The target is a DUF3194 domain-containing protein from Archaea.

Target sequence: MNEIEVEQEVIDFIKKHKRDYRVSTTCYGPVILPVDVKPPKDTDLRIKIGDNTLFVSIVQARYITKVTKSMLCGVDEVARKKCSIL

Starting minibinder: HLSPKELIKINQKEIQILLDEFAKKVKTLTPDEKDEYVEAILLHMSMIYNLAKSDKEEMKRFEKHLKEVKKEVKKILAQ

Backbone model:
């Protein structure tokens, strides 16, 4: 059973900001959000990065094999464009 | 091999199936189960977005469909 890869740029981002993050689902694709914005679920996959955790939605885990830097580029844009419905 | 247009239709169909099922079950679902339905619907929307984003006409259809899906999800959750 293969683990989800995490691109080095994502690893570096999380270590720099020293916060927990979650790979979440939006209508524009997967996005990395602070856990303050989208709390983790019991079913999430957990990837340890330094002293922090990157959570991955179990729904997303069915479809992605790698957490990429493109998921970081969408953070502000996705928040503004609105996953506001939920 | 399916064309982008055929793949869009498949994802639209999956979204409708999920919406219909969600609407039927919503009063008996836990908060986590409701969120899982919503997340699955959004995932299929994102697959359509990826297929549509390079084509202005497909993007117009996507935006109209997204508005309709958001409206339906809000209606279901309000029950």
């Amino acid at each position: 059973m293969n683990e989800i890869e995490v691109e080095q740029e994502v690893i570096d981002f999380i270590k720099k900001h020293k916060r927990d993050y979650r790979v979440s689902t939006t209508c524009y694709g997967p996005v990395i959000l602070p856990v303050d914005v989208k709390p983790p679920k019991d079913t999430d996959l957990r990837i340890k990065i330094g002293d922090n955790t990157l959570f991955v939605s179990i729904v997303q885990a069915r479809y992605i094999t790698k957490v990429t830097k493109s998921m970081l580029c969408g953070v502000d844009e996705v928040a503004r464009k609105k996953c506001s419905i939920l | 091999h399916l064309s982008p247009k055929e793949l869009i239709k498949i994802n639209q169909k999956e979204i409708q199936i999920l919406l219909d099922e969600f609407a039927k079950k919503v009063k008996t679902l836990t908060p986590d189960e409701k969120d899982e339905y919503v997340e699955a619907i959004l995932l299929h929307m994102s697959m359509i977005y990826n297929l549509a984003k390079s084509d202005k006409e497909e993007m117009k259809r996507f935006e109209k469909h997204l508005k309709e899906v958001k409206k339906e999800v809000k209606k279901i959750l309000a029950q």

Every structure and outcome here is a computed prediction, and nothing has been measured.

What does K13R+A40E do to the starting binder? The design ranks higher and becomes the baseline, on which further substitutions are made. In the binder's second helix, A40 only grazes target V59, whereas E40 forms a salt bridge with target R62 and a hydrogen bond to target Y63. Position 13, in the first helix, makes no lasting contact either way, so the glutamate is the likelier contributor, though it is not tested alone.

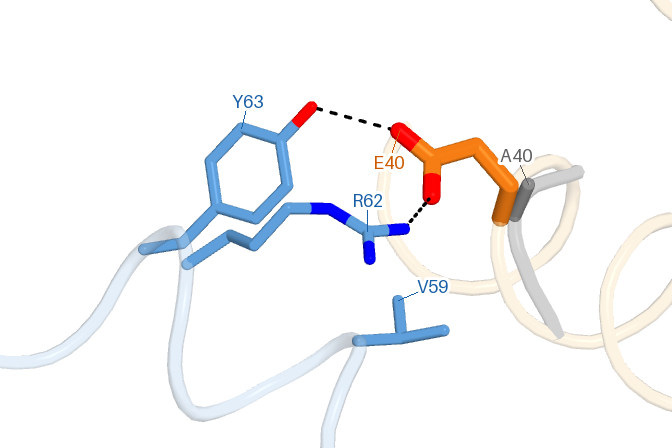
A40E beside target V59, R62 and Y63, with the old side chain gray, the new one orange and target residues blue. Here and below, any dashes link polar atoms that lie close in one sampled model; some don't hold up in repeat predictions, and the text doesn't count them.

How does D35A+E39I+E40A+L66M fare? It ranks far lower, and the baseline stays. Beforehand, binder D35 and E39 pair with target K41, E39 hydrogen-bonds to target T25 and S57, E40 pairs with target R62, and L66 in the third helix touches target C27. The variant cannot be placed reliably, plausibly because nonpolar side chains cannot replace those acidic interactions.

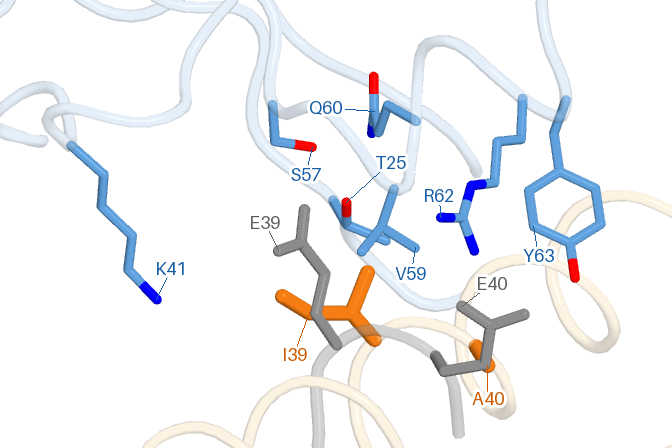
E39I+E40A with target T25, K41, S57, R62 and Y63.

What about L43D+S46E, midway along the second helix? The pair is predicted to be strongly deleterious. Binder L43 rests against target V59, Q60 and Y63, while the backbone of S46 hydrogen-bonds to that of target C27. No dependable binding mode remains, and the cost of burying charges at such close quarters is a likely reason.

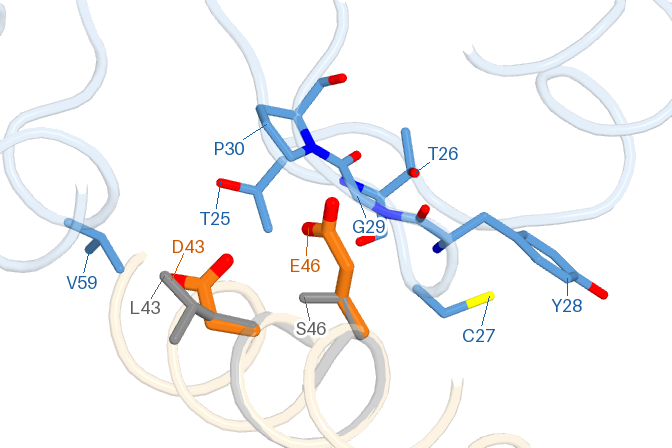
L43D+S46E laid onto the baseline pose, near target T25, C27, Y28 and V59.

Where does E39P+L43I+M45F+K70Y land? It ranks lower. P39 still touches target V59 but gives up the glutamate's hydrogen bonds and salt bridge, and binder D35 also loses its bridge to target K41. I43 trades target V59 for T25, F45 stays on target C27, and Y70 reaches target I85. This packing probably cannot repay the polar losses, and proline may also strain the helix.

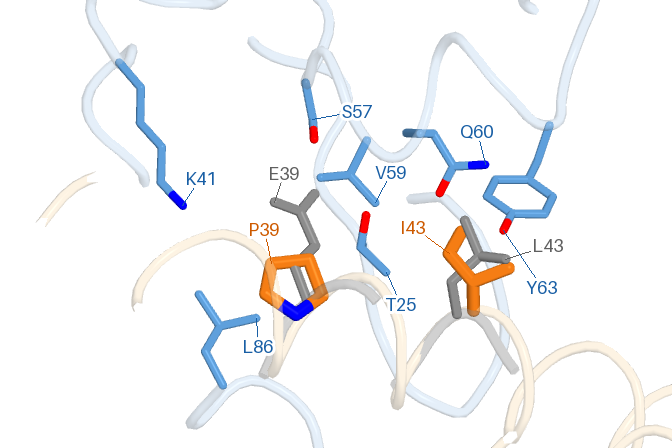
E39P+L43I among target T25, K41, S57, V59, Q60 and Y63.

Does L42M+S46R help or hurt? It is expected to hurt badly. In the baseline, L42 lies against target S84 and L86, and S46 against target C27 and Y28. The variant's placement is uncertain, perhaps because arginine needs more room than the closely approaching backbones leave at position 46.

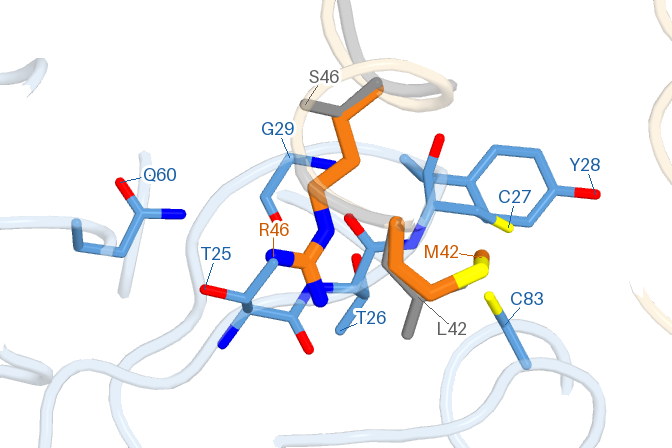
L42M+S46R overlaid on the baseline pose, with target T26, C27, Y28 and C83.

What follows from E40G+E63R? The pair is expected to reduce affinity. G40 merely brushes target V59, without the glutamate's bonds to target R62 and Y63, and R63 loses a faint contact with target Y28. This supports a role for the acid at 40, although glycine could also loosen the helix.

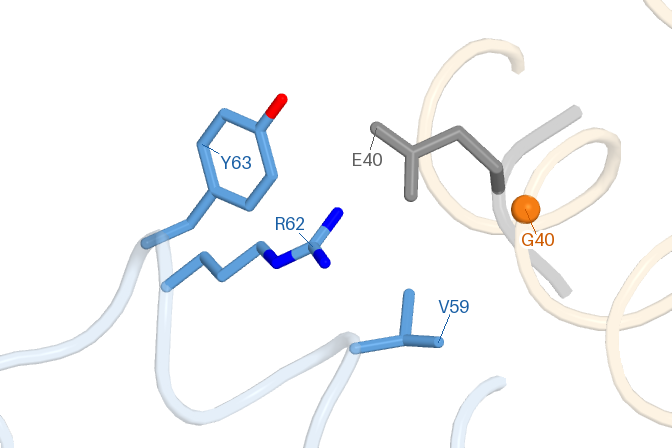
E40G facing target V59, R62 and Y63.

And how does E14K+P31K compare? It ranks higher, and both lysines join the baseline. Neither position 14 in the first helix nor position 31 in the second has a persistent target contact, before or after. Binder E39 even loses its salt bridge to target K41, so the contacts do not explain the gain.

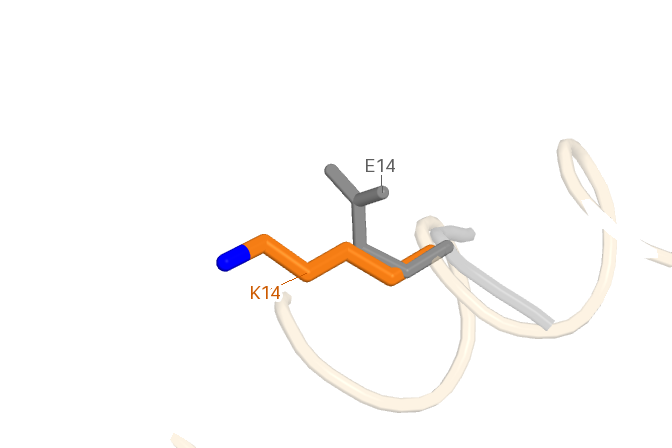
E14K, with no target residue near enough to draw.

What is the effect of M47I+F62Y? It is predicted to be deleterious. On the third helix, Y62 keeps the ring contact with target Y28 and adds a hydrogen bond to the backbone of target C27. However, I47 loses methionine's contact with target Y63, while binder E39 and L42 part from target L86 and S84, respectively. The lost packing may outweigh the new bond.

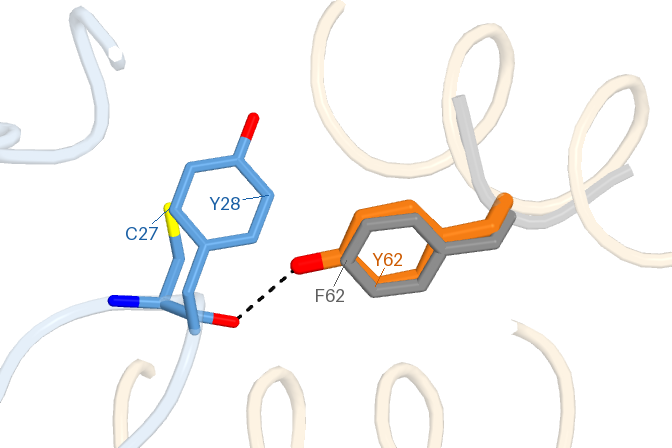
F62Y next to target C27 and Y28.

What if that pair comes as part of L42F+S46G+M47I+F62Y? This design ranks higher, and all four substitutions enter the baseline. I47 and Y62 behave as they just did, so the difference lies with L42F+S46G together. F42 keeps target L86 but leaves S84. G46 sheds serine's packing on target C27 and Y28 while retaining the backbone hydrogen bond.

Elsewhere, binder N50 gains a hydrogen bond to the backbone of target Y28, E40 settles against target V59, and E39 regains the bridge to target K41 as D35 loses it. One reading is that glycine lets the helix sit more snugly against the target loop.

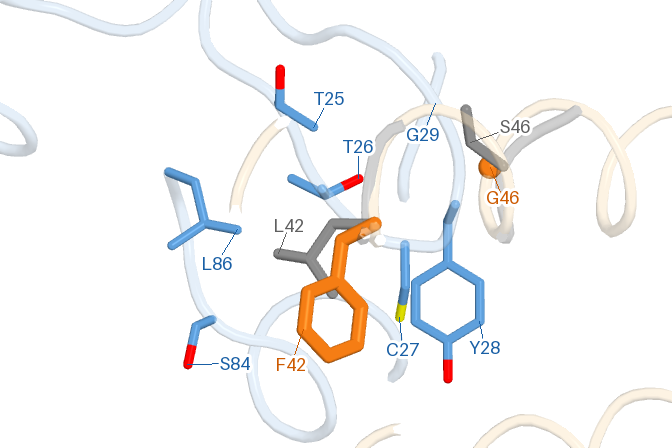
L42F+S46G with target C27, Y28, S84 and L86.

How does E36Y+H44W+Y62W+L66W turn out? It is expected to reduce affinity sharply. In the baseline, E36 pairs with target R62, H44 hydrogen-bonds to target Y63, and Y62 and L66 meet target C27. The variant has no trustworthy pose, and lost polar bonds or crowding by the larger rings could each be responsible.

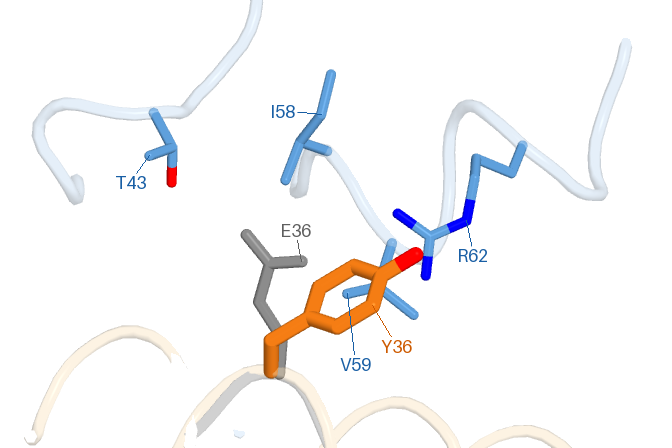
E36Y placed on the baseline pose, near target T43, I58, V59 and R62.

What comes of M45W+Y49M+E63V+L66M? The design ranks lower. W45 and M66 still meet target C27, M49 still meets target Y28, and position 63 remains marginal. The visible loss is the hydrogen bond from the unchanged binder Y62 to the backbone of target C27, which suggests that neighboring side chains help to position it.

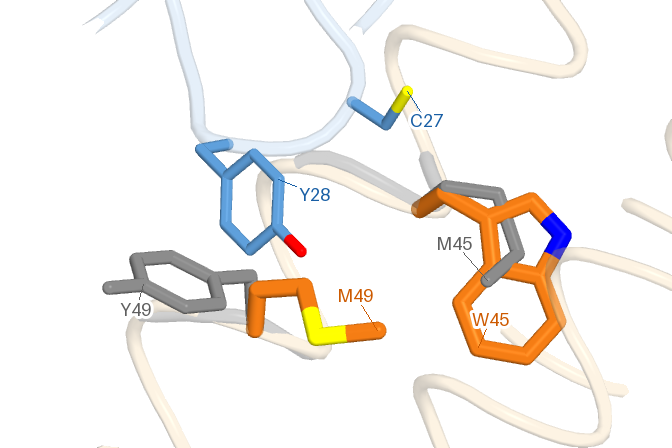
M45W+Y49M against target C27 and Y28.

Which way does E39F+G46M move the design? It ranks far below the baseline, with no reliable placement on the target. Phenylalanine cannot reproduce the polar bonds of E39 to target T25, S57 and K41. Methionine adds bulk where G46 meets the backbone of target C27. Either change might be enough.

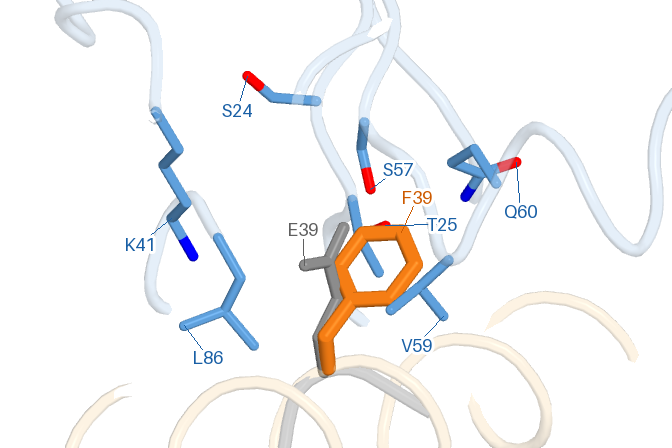
E39F superimposed on the baseline pose, among target T25, K41, S57 and V59.

What happens with E36F+E39Q? The prediction is strongly deleterious. The original glutamates pair with target R62 and K41, and the variant finds no convincing pose. Glutamine keeps roughly the shape of E39 and can still hydrogen-bond, so charge may be what matters, though the accompanying ring at 36 prevents a clean conclusion.

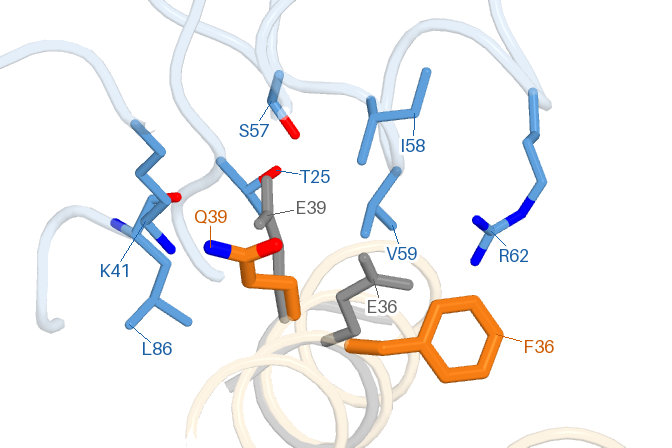
E36F+E39Q set on the baseline pose, with target T25, K41, S57, V59 and R62.

How does F42I+L43R+N50M+L66H rank? It ranks much lower. I42 adds contacts with target T25, T26 and C27, and H66 stays on that cysteine. But R43 keeps only target Y63, and M50 loses the bond to the backbone of target Y28. Binder H44 also leaves target Y63, and the bridge to target K41 passes from E39 to D35. Extra contact at one position apparently cannot offset such widespread disruption.

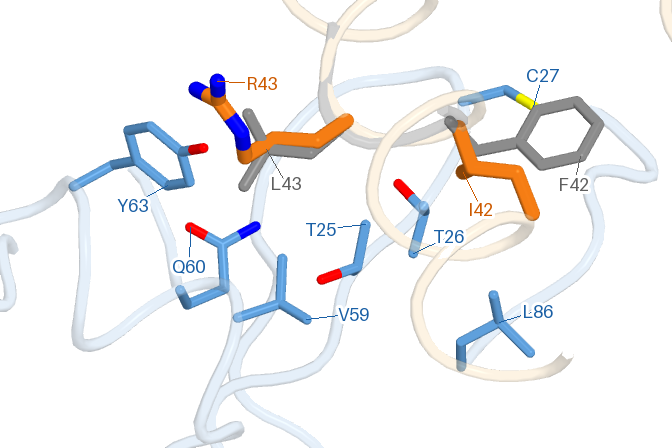
F42I+L43R amid target T25, C27, V59, Q60, Y63 and L86.

What does E40M+G46S bring? It is expected to hurt considerably. M40 touches target V59 but cannot keep the polar bonds to target R62 and Y63. S46 presses on target C27 and Y28 without the backbone hydrogen bond, while binder M45 loses its packing and N50 its bond on that loop. Serine is accommodated in earlier baselines, but here it may nudge the helix away.

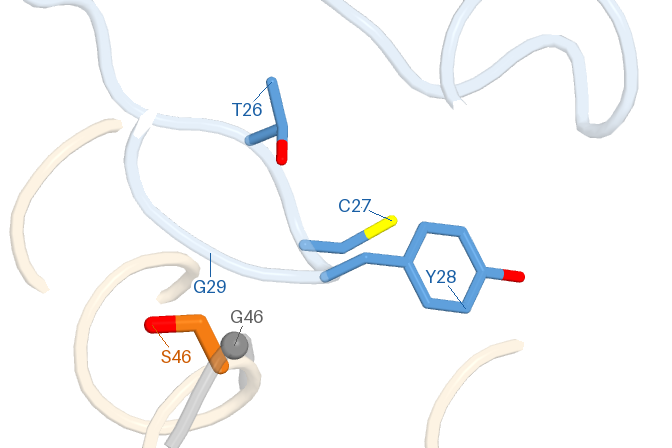
G46S alongside target T26, C27, Y28 and G29.

Where does E40R+Y49T+E63R+K70M stand? It is predicted to be deleterious. R40 retains only target V59 and brings a like charge near target R62. T49 scarcely reaches target Y28, R63 makes no stable contact, and M70 drops a hydrogen bond to the backbone of target K82. Binder H44 and N50 lose hydrogen bonds too, and new packing by D35 and F42 seems insufficient to compensate.

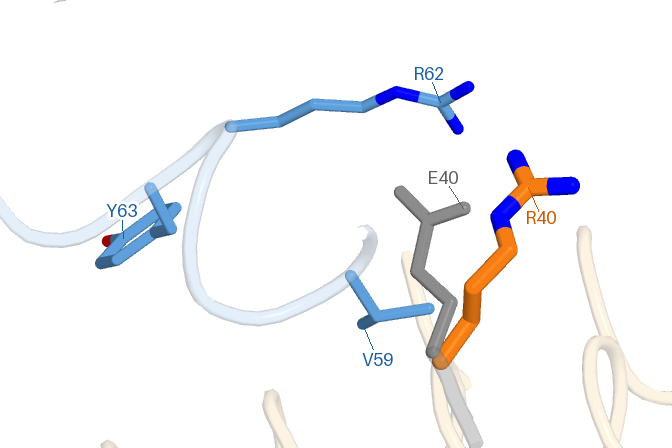
E40R opposite target V59, R62 and Y63.

How about Y49I+K70D? A large reduction in affinity is expected. I49 still contacts target Y28, but D70 loses lysine's bond to target K82, and binder G46 and N50 lose theirs to the backbone of target C27 and Y28. The tyrosine ring may help align that loop, although its effect cannot be separated from the charge reversal.

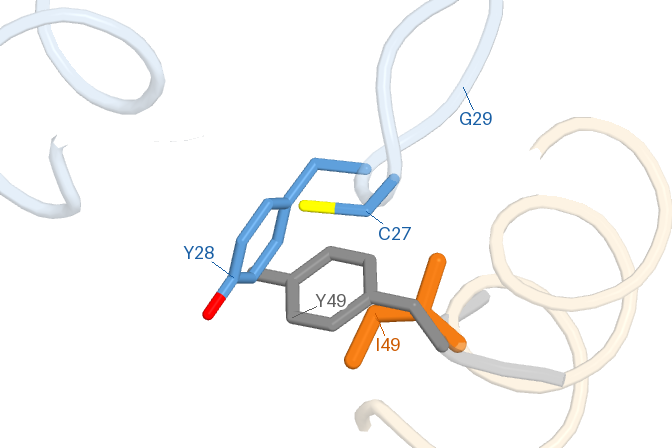
Y49I by target C27, Y28 and G29.

What does E39N+K70R change? The design ranks far lower, and its position on the target is unresolved. Arginine preserves the charge of K70, which bonds to target K82, so suspicion falls mainly on N39. Shorter than glutamate and uncharged, it seems poorly suited to linking target T25, S57 and K41.

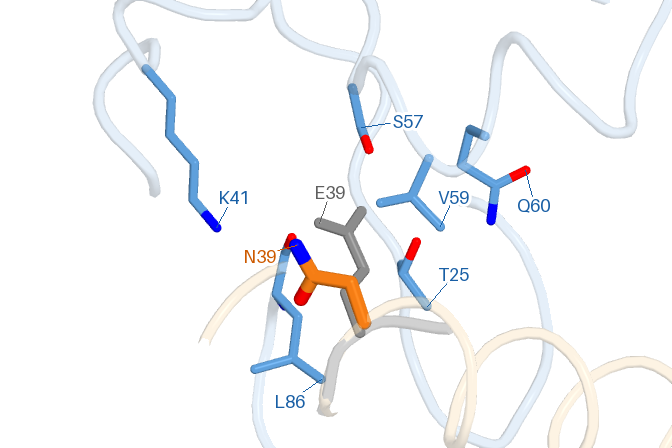
E39N mapped onto the baseline pose, near target T25, K41, S57 and V59.

Does L43S+H44V rank higher or lower? It ranks far lower. S43 keeps target Y63 but loses V59 and Q60, and V44 touches that tyrosine without histidine's hydrogen bond. Binder K14, F42 and I47 gain contacts, yet M45 loses its packing on target C27, and G46 and N50 lose their bonds to the target backbone. The smaller side chains may let the helix shift.

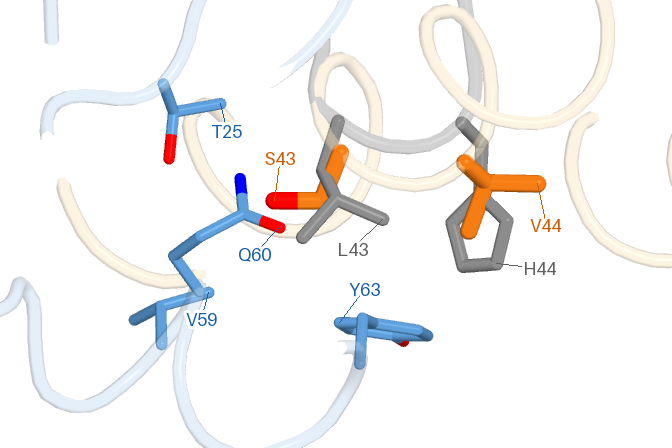
L43S+H44V with target T25, V59, Q60 and Y63.

The best design overall carries K13R+E14K+P31K+A40E+L42F+S46G+M47I+F62Y. It ranks far higher than the start, and its interface is predicted with confidence.

Final sequence: HLSPKELIKINQRKIQILLDEFAKKVKTLTKDEKDEYVEEIFLHMGIIYNLAKSDKEEMKRYEKHLKEVKKEVKKILAQ

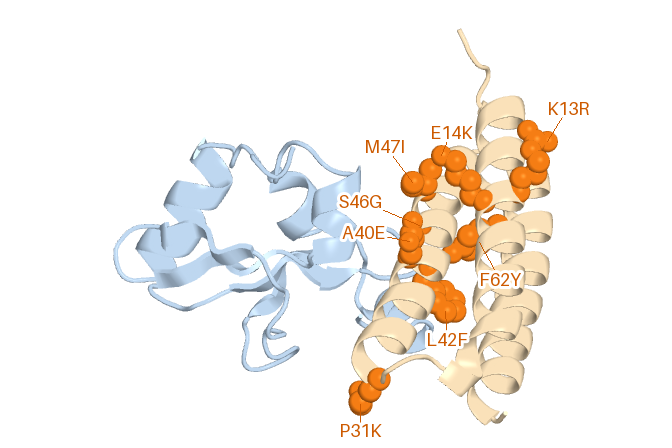
The final complex, with the target pale blue, the binder pale orange and side chains that differ from the start as orange spheres.

The predictions favor a binder whose second helix presents glutamates at 36, 39 and 40. E39 links target T25, S57 and K41, while E36 and E40 pair with target R62. Beside them, they favor leucine at 43 against target V59, Q60 and Y63, and a hydrogen-bonding histidine at 44 for that same tyrosine.

At the target's C27 and Y28 loop, the preferred arrangement lets backbone meet backbone, with glycine at 46 accompanied by F42 on target L86. Binder M45, Y49 and L66 supply packing, N50 and Y62 hydrogen-bond to the loop's backbone, and K70 bonds to that of target K82.

Because the substitutions come in groups, these individual roles remain inferences. Taken together, the predictions argue against removing the glutamates, putting a charged or small polar residue at 43, placing a long side chain at 46, or giving up the aromatic ring at 49.